# Reshaping a minibinder against a BlaI/MecI/CopY family regulator

A single tryptophan stands among the leucines, phenylalanines and charged side chains of this largely helical site. It belongs to a BlaI/MecI/CopY family transcriptional regulator from Gammaproteobacteria, possibly one domain of the full protein. Our 68-residue minibinder meets it with two helices and the loop between them.

Target sequence: MQLTNPELEILKLLWKEQPLTAKEIHTQLSGTVNWSYSSTRKTLERMGEKKLVSISLQENKNIYATKVSKVATLAKFAQDFAKRVLEIDGPIPAAMFTGSQILEKEEVEELEQLLNNAKRKKQSQ

Starting binder: SELEEDLREYRRARRQMLRALRRVVQAMADMLDGPDIEKAARDKREAEEDFRRALRRVREIRARMRRQ

Structure prediction before any mutation:
Amino acid sequence: MQLTNPELEILKLLWKEQPLTAKEIHTQLSGTVNWSYSSTRKTLERMGEKKLVSISLQENKNIYATKVSKVATLAKFAQDFAKRVLEIDGPIPAAMFTGSQILEKEEVEELEQLLNNAKRKKQSQ
Amino acid sequence: SELEEDLREYRRARRQMLRALRRVVQAMADMLDGPDIEKAARDKREAEEDFRRALRRVREIRARMRRQ
Repeated sequence: MQLTNPELEILKLLWKEQPLTAKEIHTQLSGTVNWSYSSTRKTLERMGEKKLVSISLQENKNIYATKVSKVATLAKFAQDFAKRVLEIDGPIPAAMFTGSQILEKEEVEELEQLLNNAKRKKQSQ
Repeated sequence: SELEEDLREYRRARRQMLRALRRVVQAMADMLDGPDIEKAARDKREAEEDFRRALRRVREIRARMRRQ
């Protein structure tokens, strides 16, 4: 599953503050991207179809929260790189991310687990 | 000697490969936590191509050393 840049922008926003309405998401994005409100709503609809966000109802408005974590997204980037570029059956070691300050120690451990689980699931299928 | 030159060249290519890998990792981090996803995505693609090029060179040098 590939993330588009618009989808990633929305995920990055939600990881910092969720849940949000479509209007709140659009307002916060307007300083970062140059899209119409219609484009934001269409992107959120696609993200719901791709199971990237959950949609619930609060006070008669749809609210959005992520269904994918930052760590899981990073694991996917690493796995896609390994498959596409290395052409080998081996993940990038999670330890390579310890110096980046993007992940706490517990998140590095979670990343390692996610990368190992993806490898086992692929082999079992 | 030819072996010493091959080993120096191999080490150089391997360093280039590791440098490119670190750049890929940094670009992934920048996509998730940085201000400019489009730039980070371009940096990632560039670093991936550099990695692929260096890996190809490592493989070529190893093949050359085996033939000798």

Every structure and change in binding here is computed, and none is measured. Each variant is built on the best design so far, the incumbent. Substituted residues always belong to the binder, and the residues they touch belong to the target.

## Glu48→Leu/Leu55→Ala

In the second helix, Glu48 lies against Phe81 and Val85 and forms a salt bridge with Arg84, while Leu55 grazes Val85. Predicted affinity falls sharply. No reliable pose emerges. Leucine cannot pair with arginine, a plausible cause, but the substitutions are not separated here.

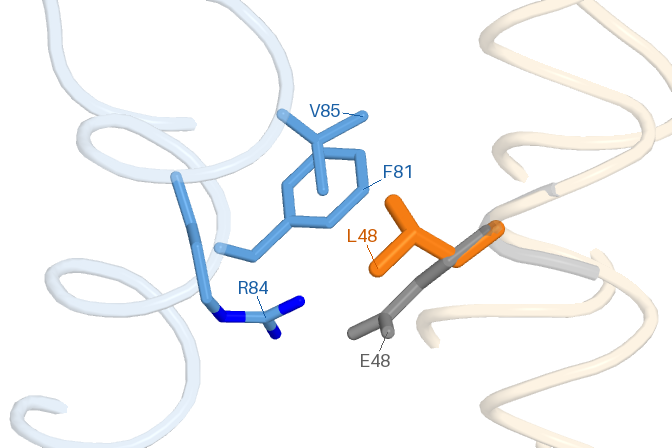
Glu48→Leu, laid onto the earlier pose, by Phe81, Arg84 and Val85, with the old side chain gray, the new one orange and target residues blue. Dashes in these pictures mark polar contacts in a single prediction; only those that persist from model to model count as bonds in the text.

## Val25→Thr/Glu48→Gln

Val25, in the first helix, rests on Met96 and Phe97, and Glu48 pairs with Arg84. Modelled binding drops. Both replacements keep their packing partners, but the Arg84 bridge disappears, and a new one between binder Asp33 and target Lys70 does not compensate. The lost charge may be responsible, or threonine's hydroxyl on a greasy patch.

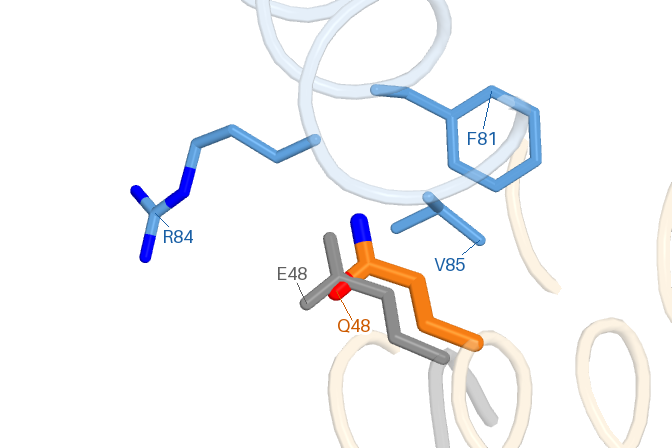
Glu48→Gln beside Phe81, Arg84 and Val85.

## Arg52→Asn

Arg52, in the second helix, sits near the like-charged Arg84. This variant is predicted to be the weaker binder. Its pose is uncertain, so contacts offer no explanation. Asparagine is short and a poor helix former, which may outweigh any relief from repulsion.

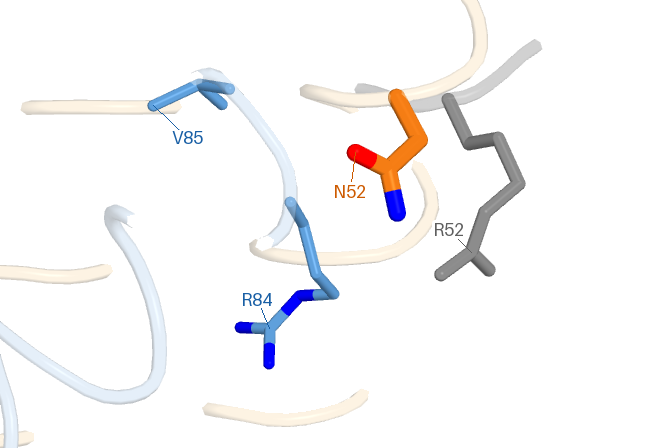
Arg52→Asn near Arg84 and Val85.

## Glu48→Leu

Now the residue touching Phe81, Arg84 and Val85 changes alone. The binder is expected to engage the target far less readily. Again it finds no dependable pose. This substitution is damaging by itself, suggesting that hydrophobic bulk cannot replace the carboxylate.

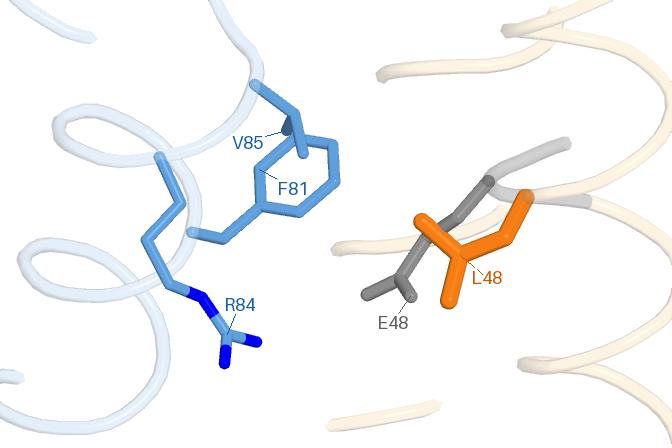
Glu48→Leu with Phe81, Arg84 and Val85.

## Ala29→Leu/Ile37→Val

Ala29, in the first helix, touches Ile102. Ile37, early in the second, meets Asn5, Leu8, Glu9 and Lys12. The prediction places this pair above the incumbent, and both carry forward.

Leu29 reaches Leu74 and Phe97 as well as Ile102. Val37 keeps its neighbors and adds a backbone hydrogen bond to Glu9. Elsewhere, binder Glu38 gains contact with Asn5, and binder Leu32 leaves Ile102. Fuller hydrophobic packing, a closer fit at position 37, or both could explain the gain.

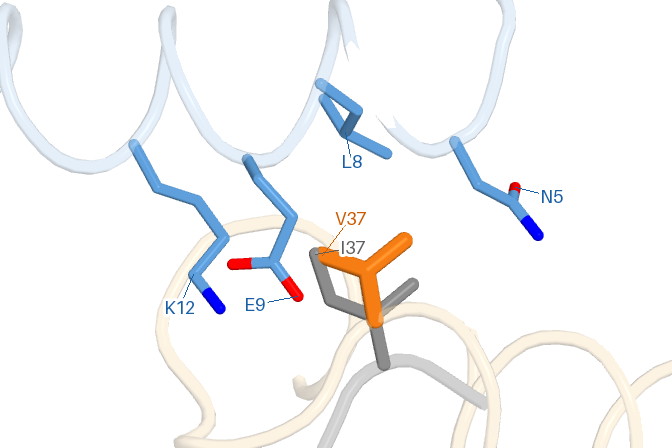
Ile37→Val among Asn5, Leu8, Glu9 and Lys12.

## Glu48→Tyr/Arg52→Tyr

In the new incumbent's model, Glu48 contacts Phe81 and Val85, and Arg52 leans on Val85. Computed affinity is far lower. No convincing pose forms. Two rings a helical turn apart may crowd this surface, and neither offers Arg84 a negative charge.

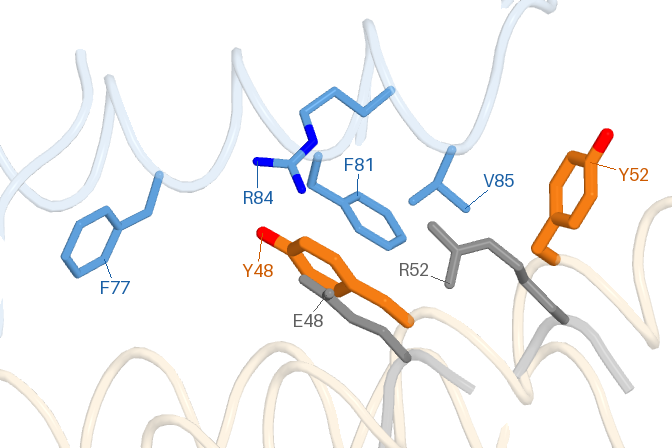
Glu48→Tyr/Arg52→Tyr near Phe77, Phe81, Arg84 and Val85.

## Phe51→Leu

Phe51, in the second helix, covers Phe81, Val85 and Leu86. Predicted binding stays level, so the incumbent remains. Leucine keeps the first two partners and loses Leu86, suggesting that the ring's extra reach contributes little.

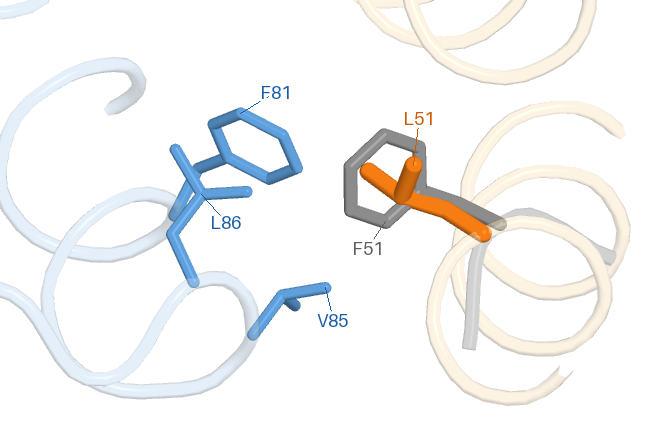
Phe51→Leu by Phe81, Val85 and Leu86.

## Met31→Phe/Val37→Phe

Met31, late in the first helix, touches Leu8 and Phe77, while Val37 nestles against Asn5, Leu8, Glu9 and Lys12. The variant is modelled as a much weaker binder. Its placement is unresolved. Both positions face Leu8, where there may be too little room for rigid rings.

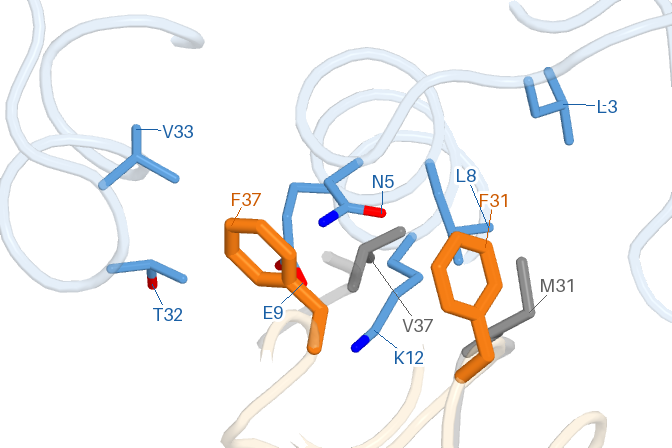
Met31→Phe/Val37→Phe near Asn5, Leu8, Glu9 and Lys12.

## Asp36→Ser

The loop residue Asp36 only brushes Glu9 and Lys12. With serine, the binder is predicted to bind more readily and becomes the incumbent. The contacts stay faint, and binder Glu38 loses its packing on Asn5, so they do not explain the gain. Removing a negative charge near Glu9 may help.

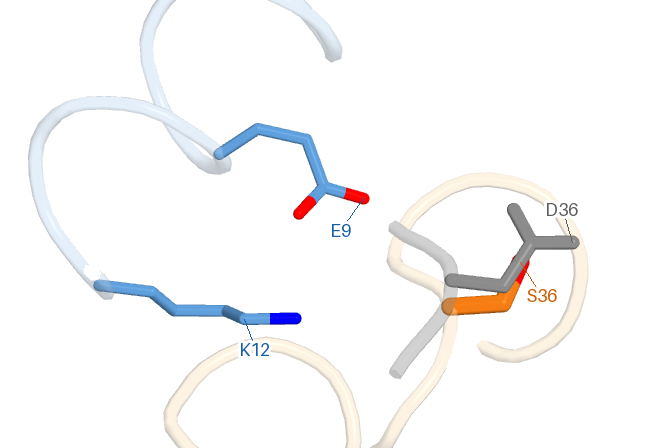
Asp36→Ser near Glu9 and Lys12.

## Arg22→Tyr/Ser36→Glu

Arg22, in the first helix, has no consistent target partner, and Ser36 skims Glu9 and Lys12. Modelling puts the pair below the incumbent. Tyr22 gains contact with Met96, while Glu36 grazes only Glu9. Returning an acid beside Glu9 could be the cost, though the tyrosine may share the blame.

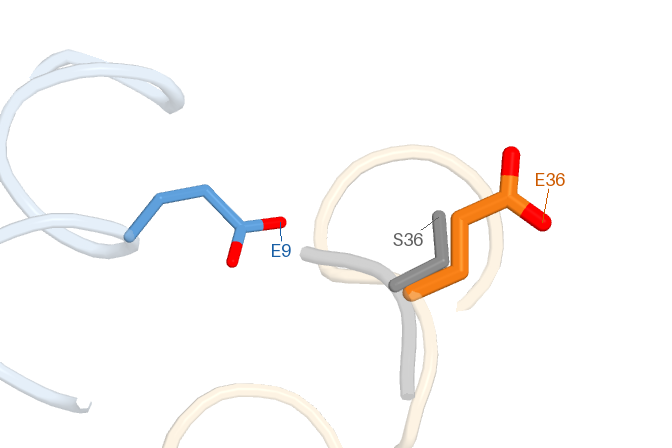
Ser36→Glu beside Glu9.

## Met28→Phe/Val37→Phe

Met28, in the first helix, sits among Leu74, Phe77, Ala78, Phe81 and Phe97. Val37 contacts Asn5, Leu8, Glu9 and Lys12. Predicted affinity plunges. There is no trustworthy pose, as with the previous Phe37 variant. Crowding seems likely, but neither ring has been tried alone.

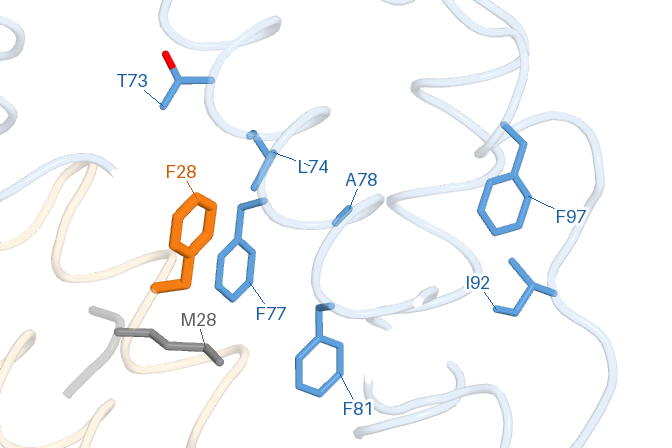
Met28→Phe among Leu74, Phe77, Ala78, Phe81 and Phe97.

## Leu32→Phe/Arg52→Tyr

Leu32, at the end of the first helix, touches Trp15, Lys70, Thr73, Leu74 and Phe77. Arg52 rests on Val85 near Arg84. Computed binding drops steeply.

Phe32 picks up Leu8 and Ile102 but loses Phe77, and Tyr52 stays on Val85. Binder Asp33 loses its salt bridge to Lys16, while binder Met31 gains a backbone hydrogen bond to Lys12. The larger ring at 32 may shift the neighboring loop, though Tyr52 also appeared in an earlier poor variant.

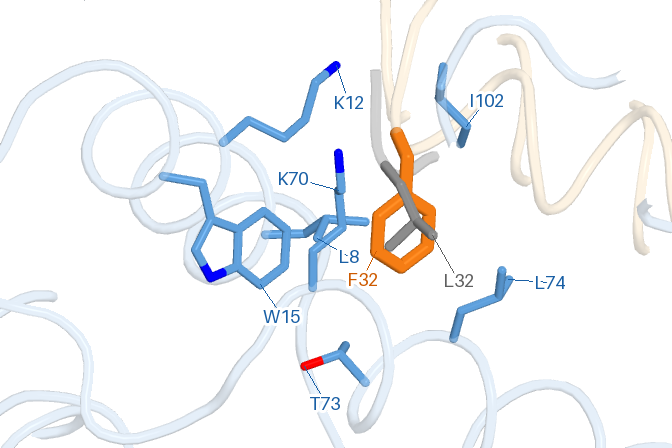
Leu32→Phe with Leu8, Trp15, Lys70, Thr73, Leu74 and Ile102.

## Gln16→Glu/Phe51→Val

Gln16, in the first helix, makes no lasting target contact, and Phe51 spans Phe81, Val85 and Leu86. This variant is the stronger binder in the prediction, and both substitutions are kept.

Glu16 remains off the interface, Val51 retains Phe81 and Val85, and binder Leu29 loses Ile102. Those contacts do not account for the improvement. Glutamate might stabilize its arginine-rich helix, or valine might fit more comfortably.

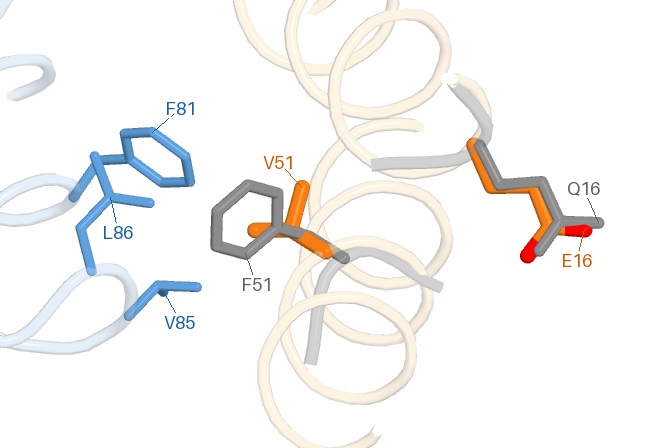
Gln16→Glu/Phe51→Val, with target residues Phe81, Val85 and Leu86.

## Glu38→Pro/Glu48→Gln

Glu38, early in the second helix, scarcely reaches Asn5, while Glu48 bridges to Arg84. The binder is expected to bind much less readily. Pro38 skims Asn5 and Glu9, and Gln48 again keeps its packing without the bridge. The missing charge is a recurring suspect, and proline may also distort the backbone beside binder Val37.

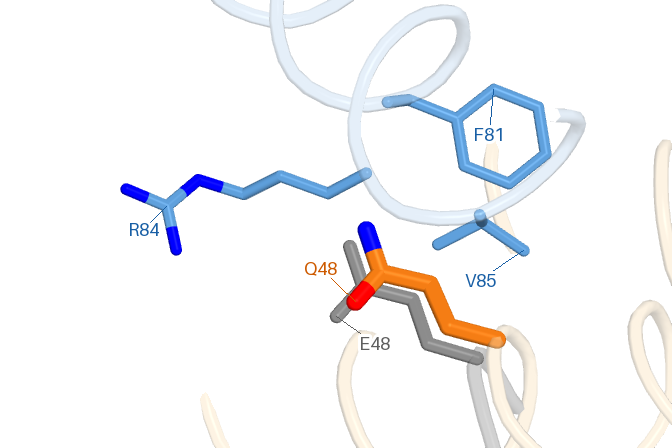
Glu48→Gln against Phe81, Arg84 and Val85.

## Ala41→Arg/Leu55→Tyr

Both sit in the second helix, Ala41 just reaching Asn5 and Leu55 resting on Leu86. The prediction is level with the incumbent, which stays. Arg41 hydrogen-bonds to Asn5 and the backbone of Leu3, and Tyr55 keeps Leu86. Binder Leu29 regains Ile102, but binder Met31 loses Leu8, so gains and losses may cancel.

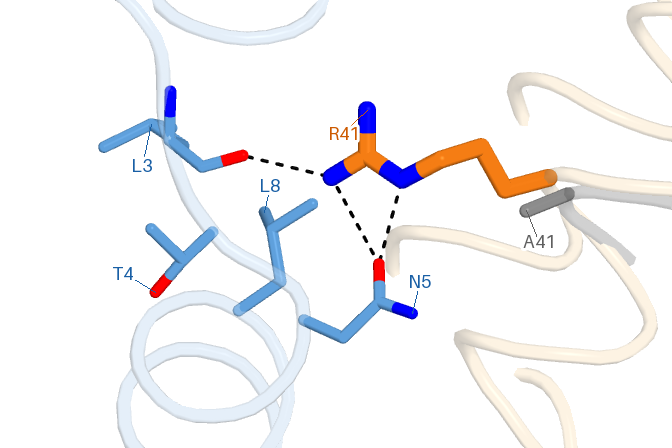
Ala41→Arg by Leu3, Thr4, Asn5 and Leu8.

## Ala41→Gln/Arg59→Lys

Ala41 lightly touches Asn5, and Arg59, farther along the helix, forms a salt bridge with Glu87. Predicted affinity is flat, and neither substitution is adopted. Gln41 hydrogen-bonds to Asn5, while Lys59 only grazes Glu87. The changes may offset each other, or both may matter little.

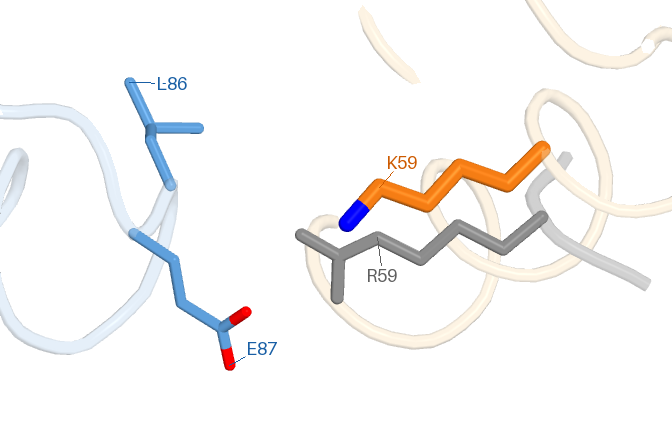
Arg59→Lys near Leu86 and Glu87.

## Glu38→Arg/Arg52→Gln

Glu38 brushes Asn5, and Arg52 lies on Val85 near Arg84. Modelled binding holds steady, leaving the incumbent in place. Arg38 faintly touches Asn5 and Glu9, and Gln52 keeps Val85 without the charge repulsion. Position 52 apparently can do without a charge, and glutamine may suit it better than asparagine because it is longer and favors helices.

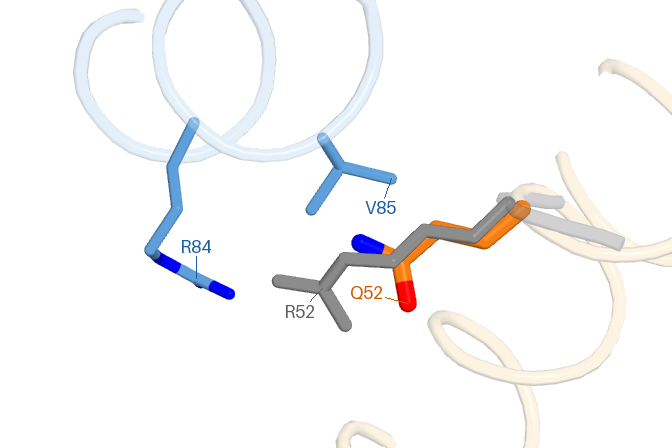
Arg52→Gln beside Arg84 and Val85.

## Val24→Ile/Glu38→Tyr

Val24, in the first helix, contacts Phe81, and Glu38 is marginally in touch with Asn5. This variant is predicted to be far weaker. Ile24 keeps Phe81, Tyr38 settles against Asn5, and binder Leu29 regains Ile102. The contacts leave the loss unexplained, though added bulk at either position might disturb the fit.

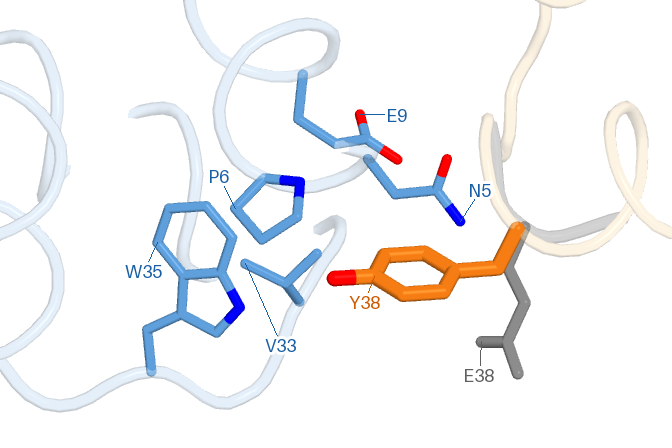
Glu38→Tyr near Asn5, Pro6, Glu9, Val33 and Trp35.

## Met28→Val/Glu48→Ile

Met28 reaches Leu74, Phe77, Ala78, Phe81 and Phe97, while Glu48 contacts Phe81 and Val85 and pairs with Arg84. The binder is expected to bind far less readily.

Val28 touches only Phe77, and Ile48 keeps its packing but cannot form the bridge. Nearby, binder residues Leu29, Met31 and Leu32 lose Leu103, Phe77 and Thr73, respectively. An underfilled pocket and the missing charge probably both contribute.

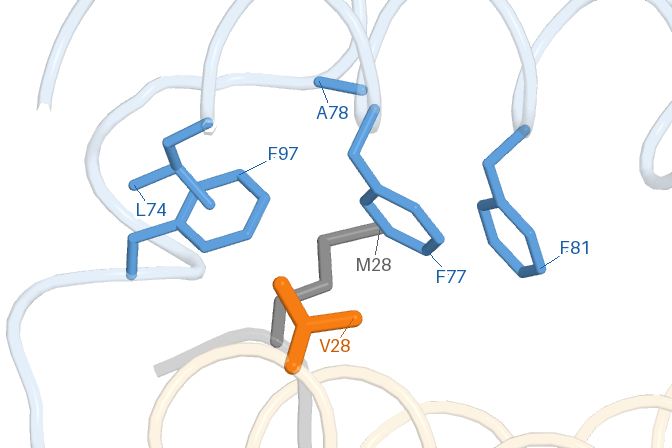
Met28→Val among Leu74, Phe77, Ala78, Phe81 and Phe97.

## The resulting design

The best design carries Gln16→Glu/Ala29→Leu/Asp36→Ser/Ile37→Val/Phe51→Val. It is predicted to bind far better than the starting binder, with a confidently modelled interface.

Final binder: SELEEDLREYRRARREMLRALRRVVQAMLDMLDGPSVEKAARDKREAEEDVRRALRRVREIRARMRRQ

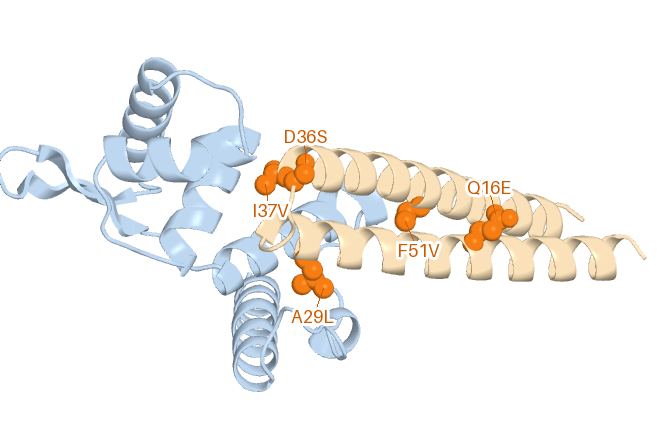
The final complex, with the target pale blue, the binder pale orange and side chains that differ from the start as orange spheres.

## What this target wants

The predictions favor aliphatic side chains along the binder's first helix. Flexible Met28 fills the pocket around target Phe77, Phe81 and Phe97, and Leu32 lies against target Trp15. Binder Leu21, Val24, Val25, Leu29 and Met31 complete that face.

Around the loop, they favor a small, neutral residue at binder position 36 and a compact valine at 37, both near target Glu9. On the second helix, the clearest preference is for Glu48 opposite target Arg84, since every variant replacing it fares worse. A modest hydrophobic residue suffices at 51, and a long polar one suits 52.

The models argue against an acid at 36, asparagine at 52, and aromatic rings at 28, 31, 32, 37, 38 or 52. The rings were tested only in paired substitutions, so those warnings are less certain. Variants adding hydrogen bonds from position 41 bring no net predicted gain. Overall, the predictions favor closely fitted hydrophobic packing with the Arg84 salt bridge preserved.